Student: The target is the EIIA type-2 domain of the fructose-specific PTS component EIIABC from Mycoplasma pneumoniae. Its site combines helices, loops and a little strand, with both hydrophobic and polar side chains.

The target sequence: PLLSAELFFNWTAKDFKDKTSFLKQACRVLQDKNCIKEEQIALTALKEREAQITTGIMSKLALPHMQSATVLKPFVAVFKVNNVDWQSLDNQPVKLIFLIGVPKDQGNLHLEFISQFSKLMLQDEFANKVPNIRSFNGLINLIDSF

The starting design, a 70-residue minibinder: HVTLAEIKRFLRENGGFFPFMRRSPAVSEEEKEELIVAYFAVFDGPLDDEEKEEIARIIERGARKYLAAQ

How are its mutants judged?

Tutor: Structures and outcomes alike are computed, not measured. Each mutant is made from the baseline, the best binder so far, and compared with it.

Student: Take K8L+E29K. Binder Lys8 in helix 1 has no stable contact, and Glu29 in helix 3 grazes target Leu122. Does this mutant enhance predicted binding?

Tutor: No, it greatly reduces predicted binding. Leu8 brushes target Gln52 and Ile53, and Lys29 still grazes Leu122. Binder Leu11 and Phe43 gain contacts, but Arg12 loses its hydrogen bonds to target Gln52 and its contact with Ile53. That loss may be the cost, though neither mutation can be singled out.

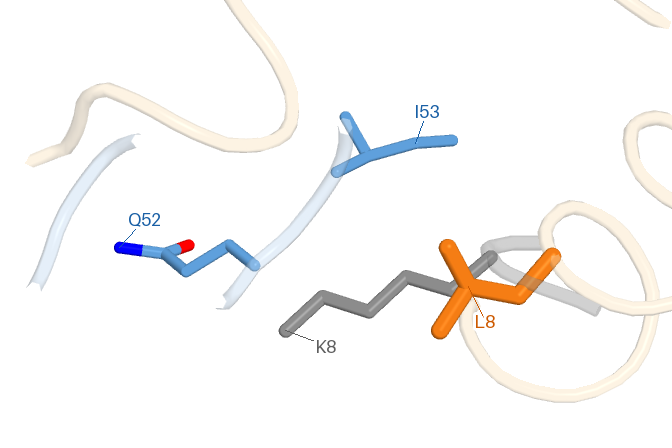
K8L beside target Gln52 and Ile53, with the old binder laid onto the new pose, the old side chain gray, the new one orange and target residues blue. Each close-up shows one of several predicted models, with close polar atoms joined by dashes; the text follows the consensus of the predictions, so the two can differ.

Student: P25S changes a binder loop proline with no lasting target contact. Does it leave predicted affinity intact?

Tutor: No, modelled affinity probably drops. Ser25 makes no lasting contact either. Binder Phe18 gains target Ile57, while binder Ile36 and Ala41 lose target Ile57 and Leu111, respectively. Proline's rigidity may help position the neighbouring helices.

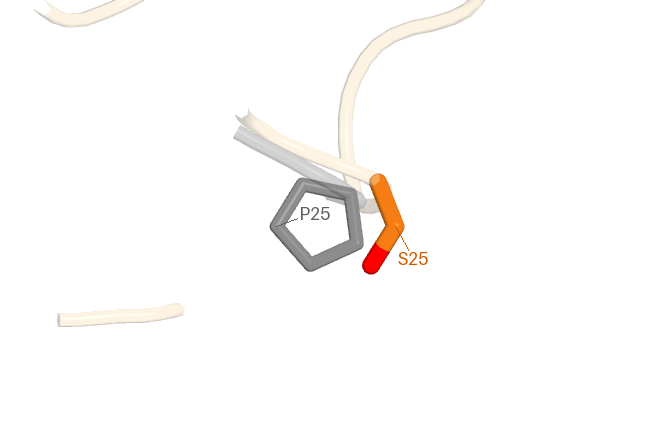
P25S, with no target residue close enough to draw.

Student: In R22W+F43H+G45T, binder Arg22 in helix 2 starts against target Leu122, salt-bridged to Asp124. Binder Phe43 in helix 3 rests on target Gln52 and Ile53, and loop Gly45 skims target Asn108. Would these mutations disrupt modelled binding?

Tutor: Yes, predicted binding is badly disrupted. Trp22 meets target Ile57 and Met58, hydrogen-bonding to the Ile57 backbone. His43 and Thr45 hydrogen-bond to target Gln52 and Asn108, respectively, but binder Arg12 loses its contacts. Perhaps the new bonds cannot repay that loss and a less hydrophobic ring at 43.

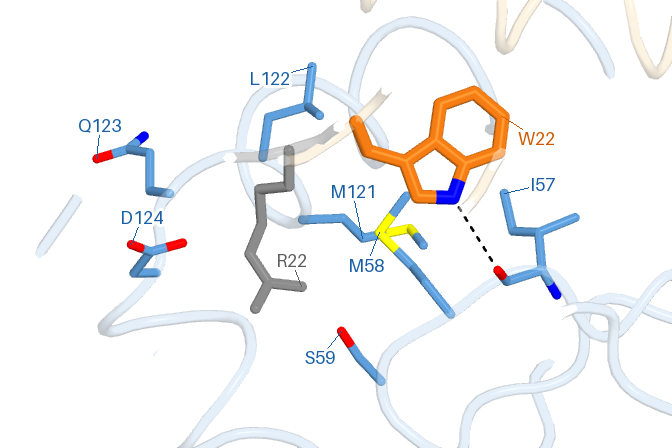
R22W among target residues including Ile57, Met58, Leu122 and Asp124.

Student: Binder Ile7, in helix 1, has no regular partner on the target. Is I7L tolerated without loss of predicted affinity?

Tutor: No, some computed affinity is probably lost. Leu7 also lacks a partner, and binder Arg12 slips off target Ile53. The different branching might nudge helix 1, but the contacts explain little.

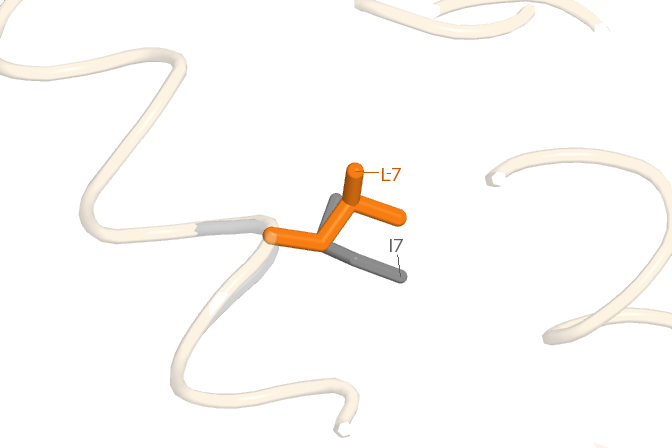
I7L, with no target residue near enough to show.

Student: I7L+R12Y+P19L includes that mutation too. Binder Arg12 in helix 1 hydrogen-bonds to target Gln52 and touches Ile53, while binder Pro19 in helix 2 lies against target Leu89 and Asp90. Does this combination enhance predicted binding?

Tutor: No, it is expected to bind far more weakly. Tyr12 meets target Ile53, Thr54 and Leu89 and bonds to the Thr54 backbone. Leu19 only brushes target Met58, and Leu7 stays uninvolved. Binder Lys8 and Leu11 gain contacts, while Ile36, Ala41 and Phe43 shed some. This suggests a shifted pose that seats helix 3 less well.

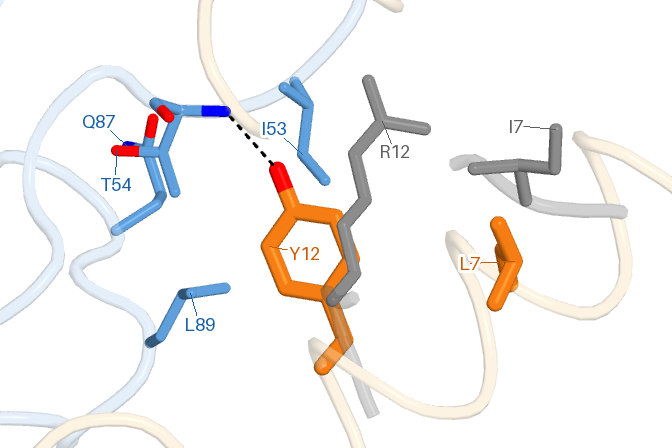
R12Y and I7L with target Ile53, Thr54, Gln87 and Leu89, the old binder laid onto the new pose.

Student: Consider G15S+F20G+E29Q. In binder helix 2, Gly15 grazes target Leu89 and Phe20 has no stable contact. Binder Glu29 skims target Leu122. Is predicted affinity left intact?

Tutor: No, predicted affinity probably falls. Ser15 lightly touches target Leu89, Asp90 and Asn91, Gly20 has no partner, and Gln29 settles on target Leu122. Binder Lys8, Leu11 and Phe18 gain contacts, but Arg12 again lets go. Glycine at 20 might also loosen helix 2, though the causes are entangled.

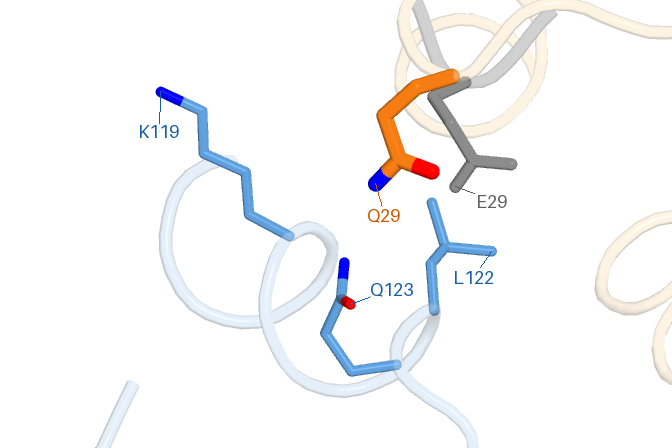
E29Q near target Lys119, Leu122 and Gln123.

Student: In L11F+A41R, binder Leu11 in helix 1 just reaches target Ile53, and Ala41 in helix 3 sits on target Leu111. Would the pair disrupt modelled binding?

Tutor: No, it enhances predicted binding and becomes the baseline. Phe11 still just reaches target Ile53, and Arg41 still sits on target Leu111. Larger side chains may cover more surface, but the unchanged contacts neither explain the gain nor assign the credit.

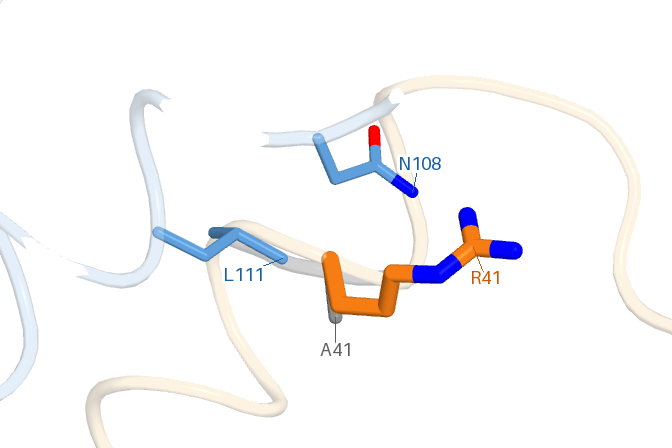
A41R beside target Asn108 and Leu111.

Student: Binder Arg22 now touches target Met58, Leu122 and Ala127 and salt-bridges to Asp124. Is R22L tolerated without loss of predicted affinity?

Tutor: Yes, and predicted affinity even improves, so R22L joins the baseline. Leu22 keeps only target Met58. Binder Phe18 gains target Ile57 and binder Arg23 gains Met58, while binder Glu33 loses a hydrogen bond to target Ser115. A compact hydrophobic residue may seat helix 2 better on this nonpolar patch, outweighing the salt bridge.

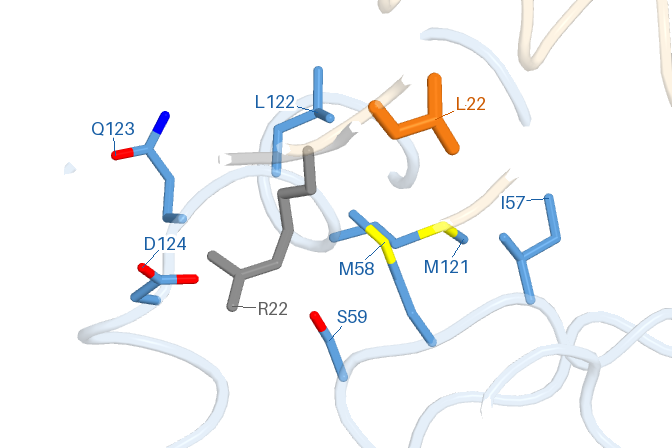
R22L among target residues including Ile57, Met58, Leu122 and Asp124.

Student: Binder Glu33, in helix 3, leans on target Lys119. Does E33V enhance predicted binding?

Tutor: No, modelled binding is essentially unaltered, and the baseline keeps Glu33. Val33 touches target Ser118 instead, and binder Ile36 loses target Ile57. The exchange seems roughly even, suggesting the charge here is dispensable.

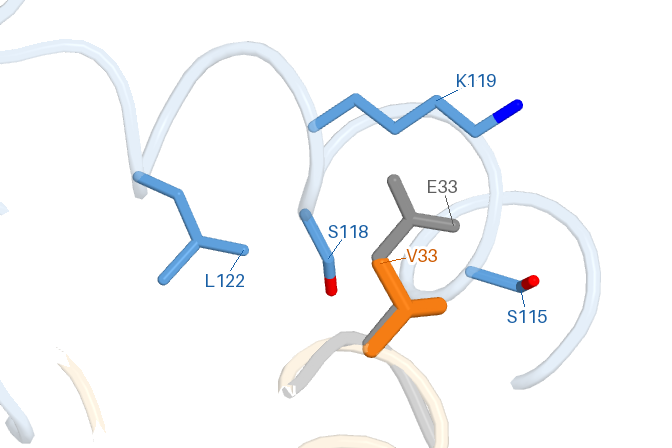
E33V with target Ser115, Ser118, Lys119 and Leu122.

Student: F43L removes the binder ring that rests on target Gln52 and Ile53. Does it leave predicted affinity intact?

Tutor: No, computed affinity drops sharply. Leu43 keeps target Ile53 but trades Gln52 for Arg49. Binder Leu22 gains target Leu122, yet binder Arg12 loses its bond to the Gln52 backbone and binder Ile36 leaves target Ile57. Hydrophobicity alone appears insufficient here, and the broad, flat ring probably fits better.

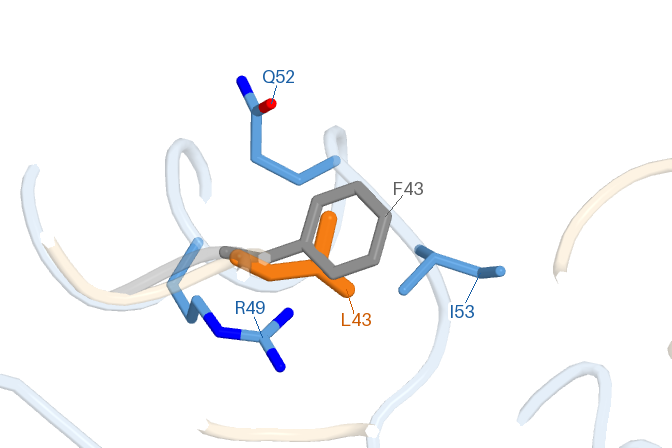
F43L beside target Arg49, Gln52 and Ile53.

Student: For E6D+P19L+E29R, binder Glu6 in helix 1 has no lasting contact, Pro19 lies on target Leu89 and Asp90, and Glu29 now hydrogen-bonds to target Gln123. Would this mutant disrupt modelled binding?

Tutor: No, it slightly enhances predicted binding, and all three mutations enter the baseline. Leu19 keeps proline's partners and adds target Ile57 and Met58, as binder Arg23 leaves Met58. Asp6 stays uninvolved, and Arg29 only skims target Lys119, Leu122 and Gln123. Wider hydrophobic coverage by Leu19 is a plausible reason, but P19L is not isolated and also appears in a mutant that fares much worse.

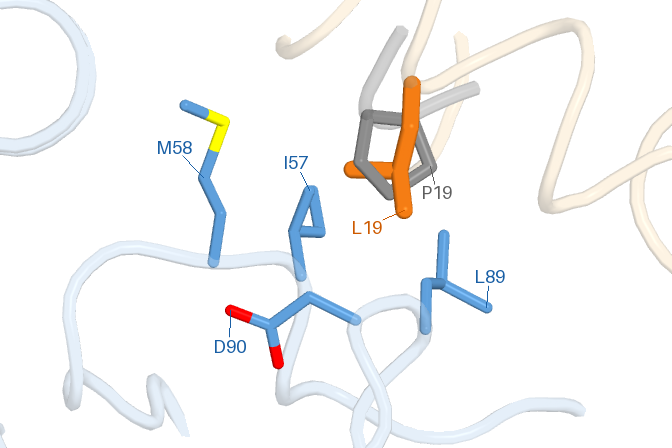
P19L with target Ile57, Met58, Leu89 and Asp90.

Student: In G15F+I36W+R41H, binder Gly15 grazes target Leu89, Ile36 in helix 3 contacts target Ser118 and Leu122, and Arg41 contacts target Asn108 and Leu111. Is this tolerated without loss of predicted affinity?

Tutor: No, predicted affinity falls, so the baseline stands. Phe15 rests on target Leu89, Trp36 adds target Ile57, Met58 and Met121, and His41 keeps only target Leu111. Binder Glu33 and Gly45 gain contacts too, but Arg12 loses a hydrogen bond to target Gln52. The extra bulk may disturb the fit even while touching more surface.

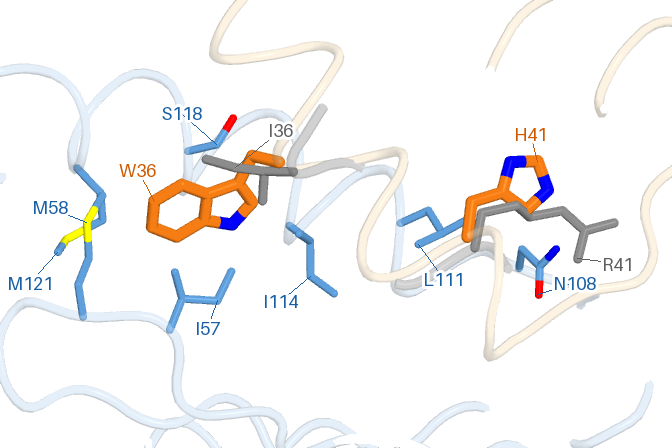
I36W and R41H with target residues including Ile57, Met58, Asn108, Leu111 and Met121.

Student: Y39Q+R41Y+F43V alters binder helix 3. Tyr39 touches target Ile53, Ile57 and Leu89 and bonds to the Thr54 backbone. Arg41 meets target Asn108 and Leu111, and Phe43 meets target Gln52 and Ile53. Does this mutant enhance predicted binding?

Tutor: No, it greatly reduces predicted binding. The binder cannot be placed reliably, so its new contacts are unknown. Losing the aromatic rings at 39 and 43 is a likely cause, consistent with F43L.

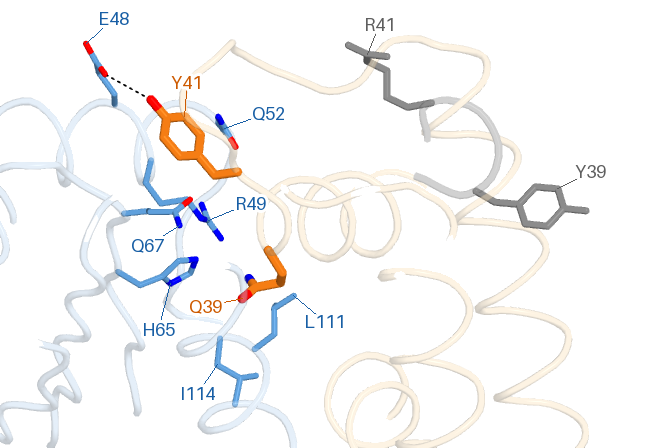
Y39Q and R41Y with target residues including Arg49, Gln52, His65 and Leu111, the old binder laid onto the new pose.

Student: In R29E+R41Q, binder Arg29 skims target Lys119, Leu122 and Gln123, and Arg41 lies against target Asn108 and Leu111. Does the pair leave predicted affinity intact?

Tutor: Yes, modelled affinity is about the same, and the baseline stays. Glu29 brushes target Leu122 and Gln123, Gln41 keeps target Leu111, and binder Arg23 loses a salt bridge to target Asp90. Neither replaced positive charge seems essential, although opposing effects could cancel.

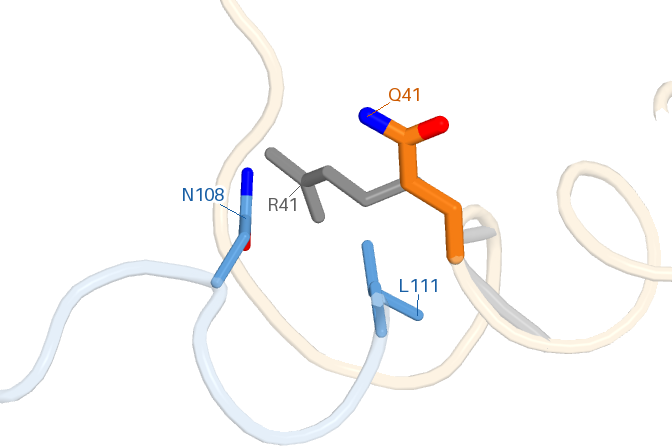
R41Q beside target Asn108 and Leu111.

Student: Which design ranks highest overall?

Tutor: The one carrying E6D+L11F+P19L+R22L+E29R+A41R. It is predicted to bind far better than the start, with a confidently modelled interface.

Its sequence: HVTLADIKRFFRENGGFFLFMLRSPAVSREEKEELIVAYFRVFDGPLDDEEKEEIARIIERGARKYLAAQ

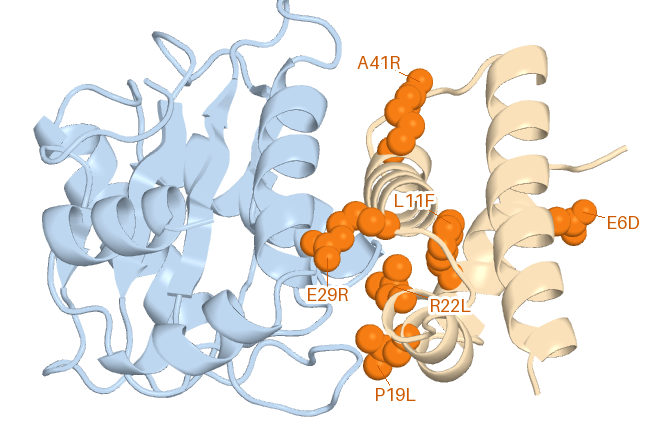
The final complex, with the target pale blue, the binder pale orange and side chains that differ from the start as orange spheres.

Student: What does this target want from a binder?

Tutor: The predictions favor an aromatic face on binder helix 3: Tyr39 bonding to the target's Thr54 backbone, Phe43 on target Gln52 and Ile53, and Phe40 among target Thr55, Ile57, Leu63, His65 and Ile114. Binder Asp44 adds a salt bridge to target Arg49 and hydrogen bonds to His65 and His110. Phe40 and Asp44 are never varied, so their importance is inferred from contacts.

They also favor binder Arg12 hydrogen-bonded to target Gln52, and leucine at 22, and less certainly 19, against target Met58. Binder positions 29, 33 and 41 look more permissive. The predictions argue against shrinking Phe43, dislodging Arg12, or adding bulk at 15 and 36 together with His41. Even Ile7 and Pro25, which lack stable target contacts, are probably best kept.